# Editing an antibody Fv against an EthD family reductase

Target, an EthD family reductase from Chloroflexota: MKLVALYKKPADPEAFEKRYFEGHAPLMEQVPGLQEMKITRFKRTLAGEGFYMMVEMDFGDKETFNAAMQSQEMAAAGKDVNEFAADILTLMIAK

Starting Fv, with heavy (HC) and light (LC) chains each numbered sequentially: VH: EVQLVQSGAEVKKPGESLKISCKGSGYVFPLYNIGWVRQMPGKGLEWMGVILLFISDIRYSPSFQGQVTISADKSISTAYLQWSSLKASDTAMYYCAREGGGDDDDDDPEDEEVWGKGTTVTVSS VL: QSVLTQPPSASGTPGQRVTISCSGSSSFSGGALFYWYQQLPGTAPKLFIYRDSNRPSGVPDRFSGSKSGTSASLAISGLRSEDEADYYCAALDPSTYTMVFGTGTKVTVL

Backbone model:
């Protein structure tokens, strides 16, 4: 099971990237059971709503995912992302 | 089994503070949003607001913004509704509800919408 | 301010079809999702229709929802005495996660 974050284009992409990789990503890496964090940046929108960056956070099985989602570390990461990206974030659970 | 357990009935005087609770069990609490609904005696349902628990973000109905505070403590799987100074017009039943989490064809019973049984609040001199 | 207006009451005899309207104001244009709730006396509301026309598990298929523009409709076919309750529509703005309830309809089975 994966947690997926989609970010619209931030007002200041350079500041967003610094805040994300220097502040937020270290908090996510502390979340128990996180197996992989894959980052995709988008070049061009062909149709529909455009996005700037996608982050896929893989936790493996459902039990590991559920334990991670209840952790204090995940709560801290969730609060942190709300502080700098709430207006551009779409957050989804993938199968 | 997915449940929302609300705190017991309250009898208060105008001007007193109050905090009522809604405890979620049987599911992963931060993954589902909790909404609050007021029903005054003999009246219809009124949507008050919602907490987006995963990111701790709160959205209020315009009629209730500044009138109540919605909050949560994820460590004990509990959402709260709070007044700093109650009025007689706050006399009502208050429900919490957990949103459904799945698609139209989702077979997971954990994804069904769930309501608490309500907390009766009576505010009288 | 958004308003959802329902008739205050509706009635029918067992086996009849009853339809409840839910009329939105112009502020509901553009993508609101409609929900319907049944409330039996002394109990919490129960979700009967979500996202315009879908039924949760355990809701009989004689309950159907539809949407037209800023308005929604609940139909109860094969009316039964157990359907006597208050019914509320609601509209969700999915962009803001804000919701509004309709004024409510009391259904009486004659």
């Amino acid at each position: 099971m994966k947690l997926v974050a989609l970010y619209k284009k931030p007002a200041d992409p350079e500041a967003f990237e610094k805040r994300y990789f220097e502040g937020h990503a270290p908090l996510m890496e502390q979340v128990p059971g996180l197996q992989e964090m894959k980052i995709t940046r988008f070049k061009r929108t062909l149709a529909g709503e455009g996005f700037y960056m996608m982050v896929e956070m893989d936790f493996g099985d459902k039990e590991t995912f559920n334990a991670a989602m209840q952790s204090q570390e995940m709560a801290a990461a969730g609060k942190d992302v709300n502080e700098f990206a709430a207006d551009i974030l779409t957050l989804m659970i993938a199968k | 089994e997915v449940q929302l357990v609300q705190s017991g009935a309250e009898v208060k005087k105008p001007g007193e503070s109050l905090k009522i609770s809604c405890k979620g069990s049987g599911y992963v609490f931060p993954l589902y949003n909790i909404g609050w609904v007021r029903q005054m005696p003999g009246k219809g349902l009124e949507w008050m607001g919602v907490i987006l628990l995963f990111i701790s973000d709160i959205r209020y109905s315009p009629s209730f913004q500044g009138q109540v505070t919605i909050s949560a403590d994820k460590s004990i799987s509990t959402a709260y509704l709070q007044w700093s100074s109650l009025k007689a017009s706050d006399t009502a039943m208050y429900y919490c509800a957990r949103e459904g989490g799945g698609d139209d064809d989702d077979d997971d019973p954990e994804d069904e919408e769930v309501w608490g049984k309500g907390t009766t609040v009576t505010v009288s001199s | 301010q958004s308003v959802l207006t329902q008739p205050p009451s509706a009635s029918g005899t067992p086996g009849q079809r009853v339809t409840i309207s839910c009329s939105g104001s112009s502020s509901f244009s553009g993508g609101a999702l409609f929900y319907w709730y049944q409330q039996l006396p002394g109990t919490a509301p129960k979700l009967f229709i979500y996202r315009d026309s879908n039924r949760p598990s355990g809701v009989p298929d004689r309950f159907s929802g539809s949407k037209s523009g800023t308005s929604a409709s609940l139909a109860i076919s094969g009316l039964r005495s157990e359907d006597e309750a208050d019914y509320y529509c609601a509209a969700l703005d999915p962009s803001t996660y804000t919701m509004v309830f309709g004024t409510g309809t009391k259904v009486t089975v004659l």

All structures and binding outcomes described here were predicted by computation, and none was measured.

## HC p.Val28Ile/p.Pro109Glu and LC p.Gly31Arg/p.Ala32Leu

HC Val28, in CDR-H1, rested against target Asn66 and Gln70. HC Pro109, LC Gly31 and LC Ala32 had no consistent contact with the target. The four edits were predicted to be tolerated, and the starting design remained the baseline. HC Ile28 met the same two residues and the other positions stayed unengaged, so the extra carbon at 28 apparently fitted without reaching anything new.

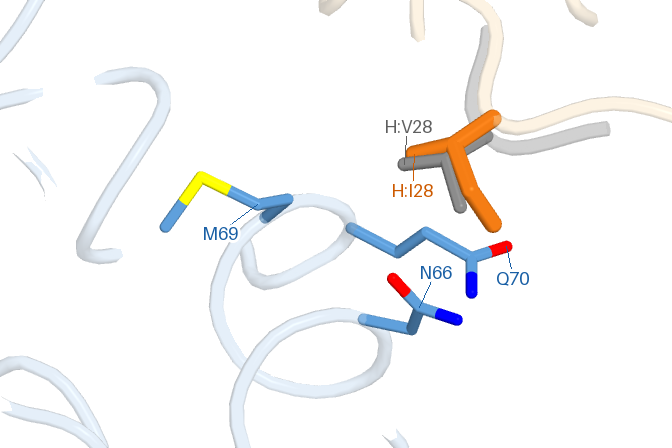
HC p.Val28Ile with target Asn66, Met69 and Gln70, showing the old side chain in gray, the new one in orange and target residues in blue. Only one of the repeated predictions is pictured each time, with dashes for its possible hydrogen bonds; the text counts only contacts that most of the models share.

## HC p.Asp57Phe

HC Asp57, in CDR-H2, lay against Asn82 on a target helix. With phenylalanine there, the design was predicted to bind about as well as the baseline, and the edit was not kept. The ring also leaned on target Asn82. Trading a charge for hydrophobic bulk seemed to offer no net benefit beside this polar residue.

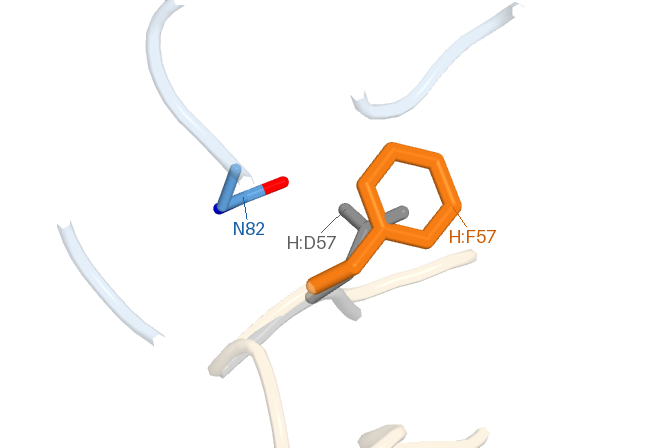
HC p.Asp57Phe beside target Asn82.

## HC p.Val28Leu/p.Phe54Leu/p.Ile55Leu/p.Ser56Asn

HC Val28 touched target Asn66 and Gln70. In CDR-H2, HC Phe54 occupied a hydrophobic patch of target Leu3, Met69, Met74 and Leu91. HC Ile55 contacted target Asn82 and made a backbone hydrogen bond to it, while HC Ser56 only grazed that residue.

This design was expected to be a much weaker binder and was dropped. It could not be placed reliably on the target, leaving no contacts to explain the loss or to single out one edit.

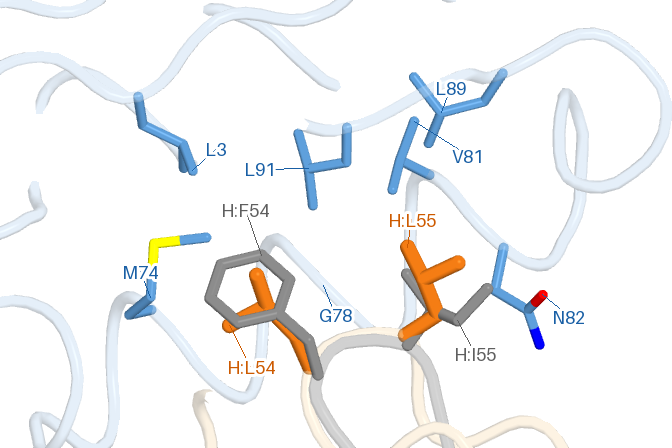
HC p.Phe54Leu/p.Ile55Leu among target Leu3, Met74, Gly78, Val81, Asn82, Leu89 and Leu91.

## HC p.Val28Asp

This edit put a carboxylate where HC Val28 met target Asn66 and Gln70. It was predicted to be severely damaging, and valine stayed. No dependable model of the complex emerged. A plausible reason was that aspartate would have to shed water against the helix, with neither neutral amide offering a countercharge.

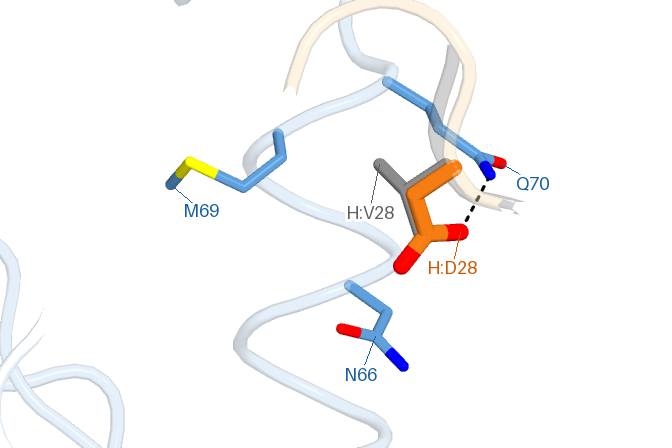
HC p.Val28Asp near target Asn66, Met69 and Gln70.

## HC p.Asp57Asn

HC Asp57, resting on target Asn82, was exchanged for its neutral amide counterpart. The design was predicted to bind more tightly and became the baseline.

HC Asn57 kept the contact and added a hydrogen bond to target Asn82, although a salt bridge between HC Asp108 and target Lys62 disappeared. Asparagine can donate hydrogen bonds as well as accept them. Because uncharged phenylalanine had brought no gain, the new bond was a likelier explanation than charge removal alone.

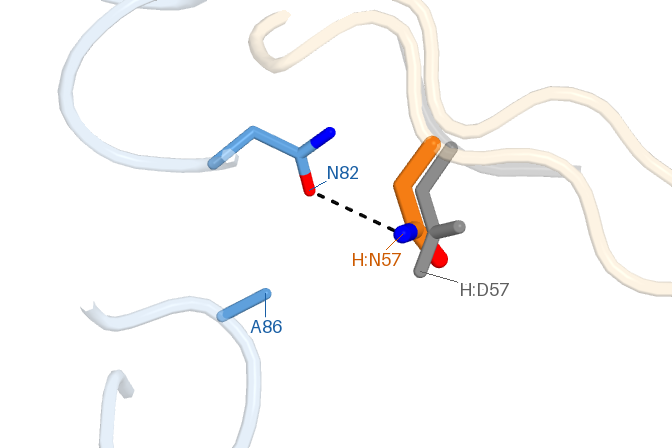
HC p.Asp57Asn with target Asn82 and Ala86.

## HC p.Pro30Lys

HC Pro30, in CDR-H1, made only glancing contact with target Met69 and Gln70. With lysine in its place, the Fv was predicted to bind far more weakly, so proline was retained. The bound arrangement became uncertain, a large effect that such light contacts did not explain. Proline may have been holding the loop in shape, or the long, charged lysine may have fitted poorly.

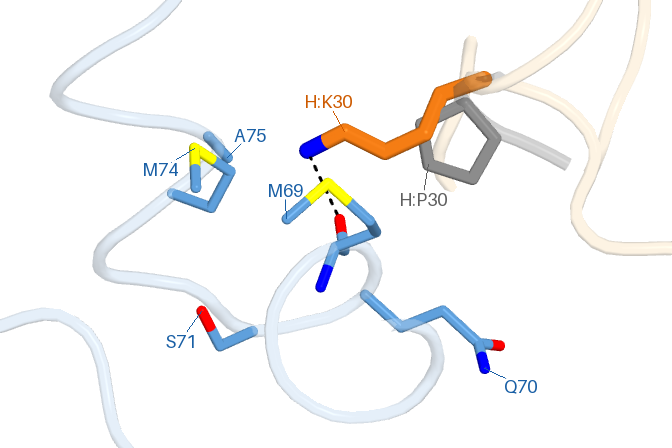
HC p.Pro30Lys with target Met69, Gln70, Ser71, Met74 and Ala75.

## HC p.Phe54Leu

The ring of HC Phe54, set among target Leu3, Met69, Met74 and Leu91, gave way to a smaller, branched side chain. The edit was predicted to be strongly advantageous and joined HC Asn57 in the baseline.

HC Leu54 touched the same residues, but contacts around it shifted. HC Leu31 gained target Phe65 and lost Ile93. HC Ser56 formed a backbone hydrogen bond to target Asn82, while HC Ile55 no longer lay against that residue. Leucine probably fitted this aliphatic patch better and let the loops settle differently. Its benefit had been hidden in the earlier four-edit design, which also lacked HC Asn57.

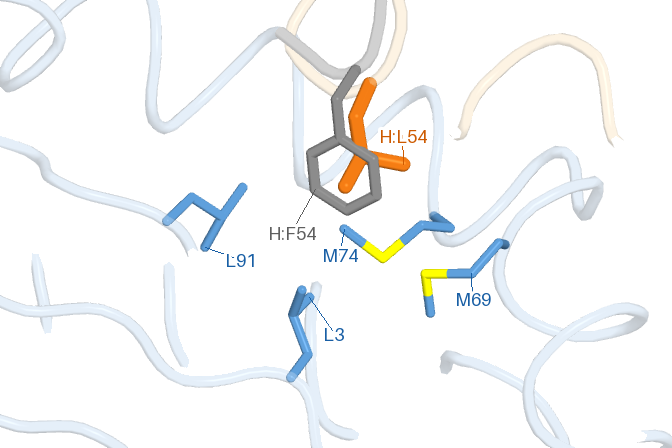
HC p.Phe54Leu among target Leu3, Met69, Met74 and Leu91.

## HC p.Pro30Leu/p.Ile55Leu/p.Ser56Ala/p.Asp105Asn

In the updated baseline, HC Pro30 touched target Gln70, and HC Ile55 lay over target Gly78 and Val81. HC Ser56 had its backbone bond to target Asn82, and HC Asp105, in CDR-H3, brushed target Lys95.

The combination was predicted to bind much worse and was discarded. It gave no trustworthy bound structure. Replacing HC Pro30 and putting leucine at HC position 55 had each featured in an earlier large loss, making both suspects, though neither was isolated here.

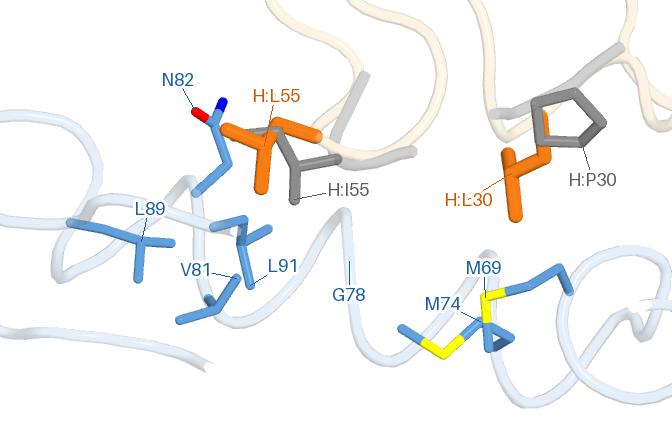
HC p.Pro30Leu/p.Ile55Leu with target Met69, Met74, Gly78, Val81, Asn82, Leu89 and Leu91.

## HC p.Val28Ile/p.Leu31Pro/p.Ser56Arg/p.Asp105Glu

HC Val28 met target Asn66 and Gln70, and HC Leu31 sat against target Phe65 and Met69. HC Ser56 bonded through its backbone to target Asn82, while HC Asp105 just reached target Lys95.

A far weaker binder was expected from these edits, and the baseline stood. The Fv had no convincing placement on the target. Proline at HC position 31 could have distorted the loop, or arginine at 56 could have crowded the helix, but these possibilities could not be separated.

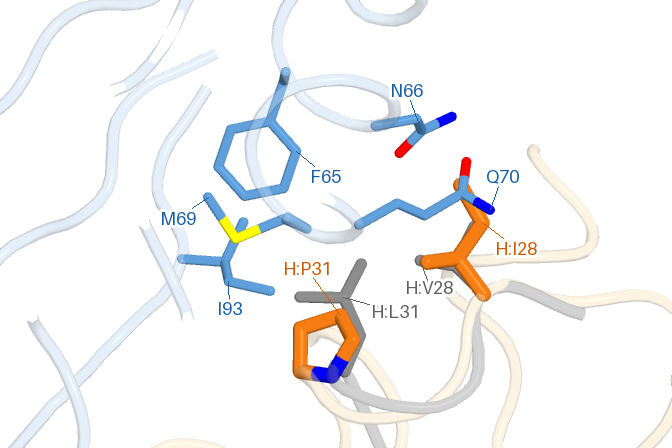
HC p.Val28Ile/p.Leu31Pro with target Phe65, Asn66, Met69, Gln70 and Ile93.

## HC p.Val28His/p.Pro30Tyr/p.Leu31Trp/p.Ile55Ser

Aromatic side chains replaced HC Val28, Pro30 and Leu31, which together covered target Phe65, Asn66, Met69 and Gln70. Serine replaced HC Ile55 over target Gly78 and Val81.

The set was predicted to be highly damaging and was not adopted. Its new contacts could not be modelled with confidence. Three rings may have been too bulky for the helical face, while serine would have taken hydrophobic surface away from CDR-H2.

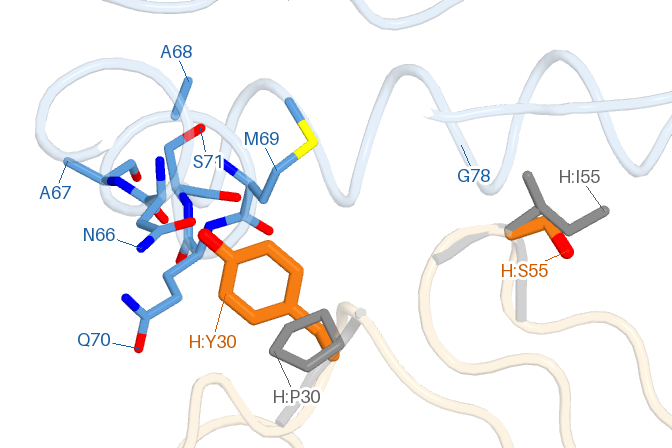
HC p.Pro30Tyr/p.Ile55Ser overlaid on the baseline's pose, with target Asn66 through Ser71 and Gly78.

## HC p.Val28Ile/p.Asn57Asp/p.Asp103Asn and LC p.Ser53Asn

HC Val28 contacted target Asn66 and Gln70, HC Asn57 hydrogen-bonded to target Asn82, and HC Asp103 formed a salt bridge with target Lys95. LC Ser53 had no lasting contact. The edited Fv was predicted to bind more weakly, leaving the baseline unchanged.

HC Ile28 kept valine's partners, LC Asn53 remained unengaged, and HC Ile55 picked up target Leu89. HC Asp57 still touched target Asn82 but lacked the hydrogen bond, and HC Asn103 let go of target Lys95. Losing these polar interactions probably accounted for the decline, consistent with the earlier preference for HC Asn57.

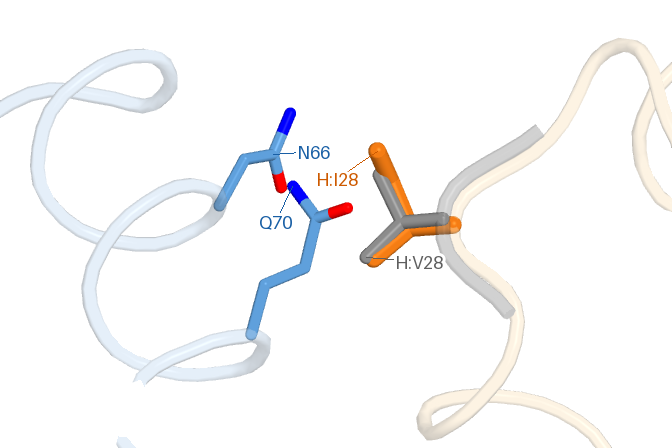
HC p.Val28Ile beside target Asn66 and Gln70.

## HC p.Val28Thr/p.Leu31Ile/p.Gly100Ile/p.Asp105Glu

HC Val28 lay against target Asn66 and Gln70, and HC Leu31 against target Phe65 and Met69. In CDR-H3, HC Gly100 had no regular target partner and HC Asp105 skimmed target Lys95. This design was predicted to bind better, and all four edits entered the baseline.

HC Thr28 preserved valine's contacts, while HC Ile31 preserved leucine's and also reached target Ile93. Neither HC Ile100 nor Glu105 engaged the target steadily. The salt bridge to target Lys95 passed from HC Asp103 to Asp104, and HC Ser56 lost its backbone bond to target Asn82.

Fuller hydrophobic contact at HC position 31 was a plausible contributor. Threonine, shaped like valine and polar without aspartate's charge, may also have suited the neighbouring amides. No single edit could be credited.

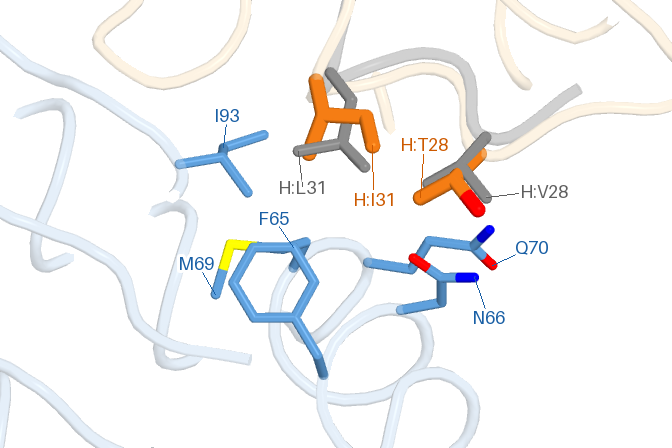
HC p.Val28Thr/p.Leu31Ile with target Phe65, Asn66, Met69, Gln70 and Ile93.

## HC p.Ile55Val

HC Ile55, lying over target Gly78 and Val81, was shortened by one carbon. The result was expected to be a weaker binder, so isoleucine stayed. HC Val55 touched the same residues, so no lost partner explained the change. Glycine leaves a hollow on a helix surface, and valine perhaps filled it less completely.

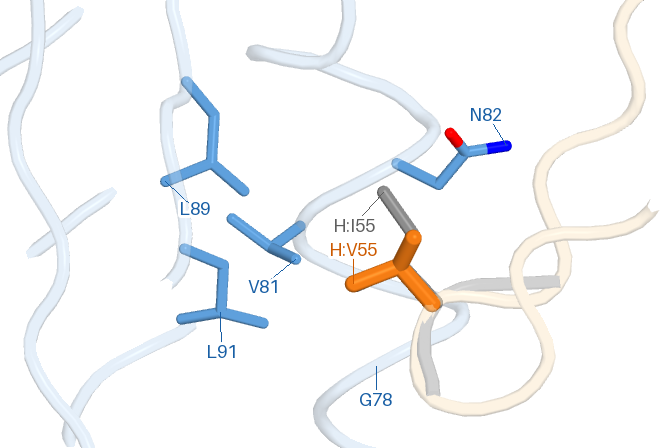
HC p.Ile55Val with target Gly78, Val81, Asn82, Leu89 and Leu91.

## HC p.Phe29Trp/p.Ile55Trp/p.Asp104Phe/p.Glu110Asp

HC Phe29 had no persistent target contact, and HC Ile55 covered target Gly78 and Val81. HC Asp104 and Glu110 formed salt bridges with target Lys95 and Lys62, respectively. Together the edits were predicted to be very damaging, and none was kept.

HC Trp55 spread across target Met28, Met74, Ala77, Gly78, Val81, Leu89 and Leu91. It hydrogen-bonded to the backbone of target Met74 and, through its own backbone, to Asn82. HC Asp110 kept the bridge to target Lys62, joined by HC Asp108, while HC Trp29 stayed unengaged. However, HC Phe104 lost target Lys95, HC Leu54 lost Met74, and HC Asn57 parted from Asn82 entirely.

The tryptophan at 55 may have won its contacts by displacing well-fitted neighbours, with the missing salt bridge adding to the cost.

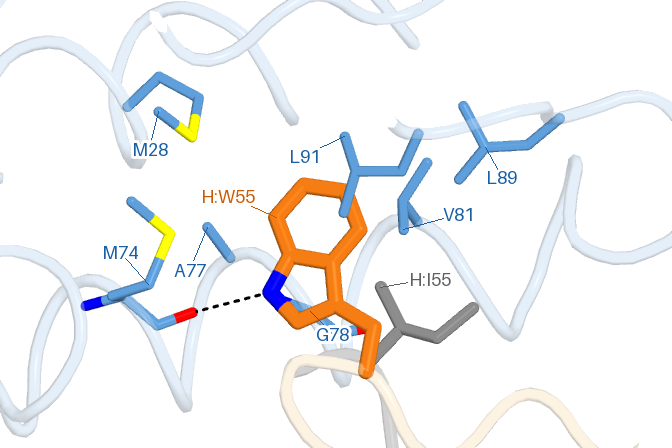
HC p.Ile55Trp among target Met28, Met74, Ala77, Gly78, Val81, Leu89 and Leu91.

## HC p.Ile55Arg

Arginine replaced HC Ile55 at its contact with target Gly78 and Val81. The design was predicted to bind far worse, and the baseline was retained. No reliable binding geometry was found. A long, charged side chain probably suited this nonpolar surface poorly, whereas valine had at least preserved the hydrophobic character.

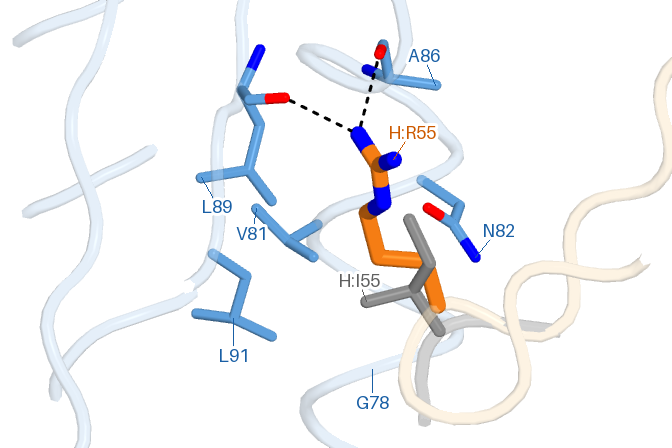
HC p.Ile55Arg with target Gly78, Val81, Asn82, Ala86, Leu89 and Leu91.

## HC p.Val28Thr/p.Leu31Ile/p.Phe54Leu/p.Asp57Asn/p.Gly100Ile/p.Asp105Glu

The best design carried these six edits and an unchanged LC. It was predicted to bind far more tightly than the starting Fv, with a confidently modelled interface.

Its sequence: VH: EVQLVQSGAEVKKPGESLKISCKGSGYTFPIYNIGWVRQMPGKGLEWMGVILLLISNIRYSPSFQGQVTISADKSISTAYLQWSSLKASDTAMYYCAREIGGDDEDDDPEDEEVWGKGTTVTVSS VL: QSVLTQPPSASGTPGQRVTISCSGSSSFSGGALFYWYQQLPGTAPKLFIYRDSNRPSGVPDRFSGSKSGTSASLAISGLRSEDEADYYCAALDPSTYTMVFGTGTKVTVL

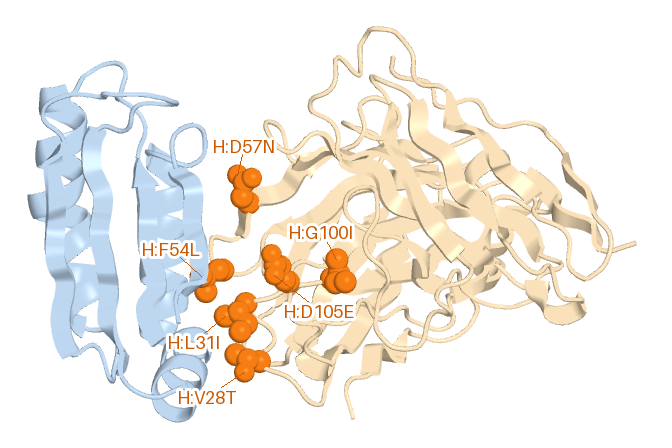
The whole final complex, with the target in pale blue, the binder in pale orange and side chains that differ from the start as orange spheres.

## What this target wants from a binder

The predictions favored medium-sized aliphatic side chains at the core of the interface. The clearest case was HC Leu54 against target Leu3, Met69, Met74 and Leu91. HC Ile55 was preferred to valine or arginine over target Gly78 and Val81. HC Ile31 covered target Phe65, Met69 and Ile93, though it was tried only in combination.

Around that core, they favored a small, uncharged, branched residue at HC position 28 beside target Asn66 and Gln70, HC Pro30 against Met69 and Gln70, and HC Asn57 hydrogen-bonded to Asn82. Acidic HC Asp104 and Glu110 paired with target Lys95 and Lys62, and framework HC Lys74 touched target Ala75, but their individual contributions were not isolated.

The predictions argued against aspartate at HC position 28, lysine at 30 and arginine at 55. Combinations placing bulky aromatics along CDR-H1 or at HC position 55 also fared poorly, even when a new ring touched more of the target.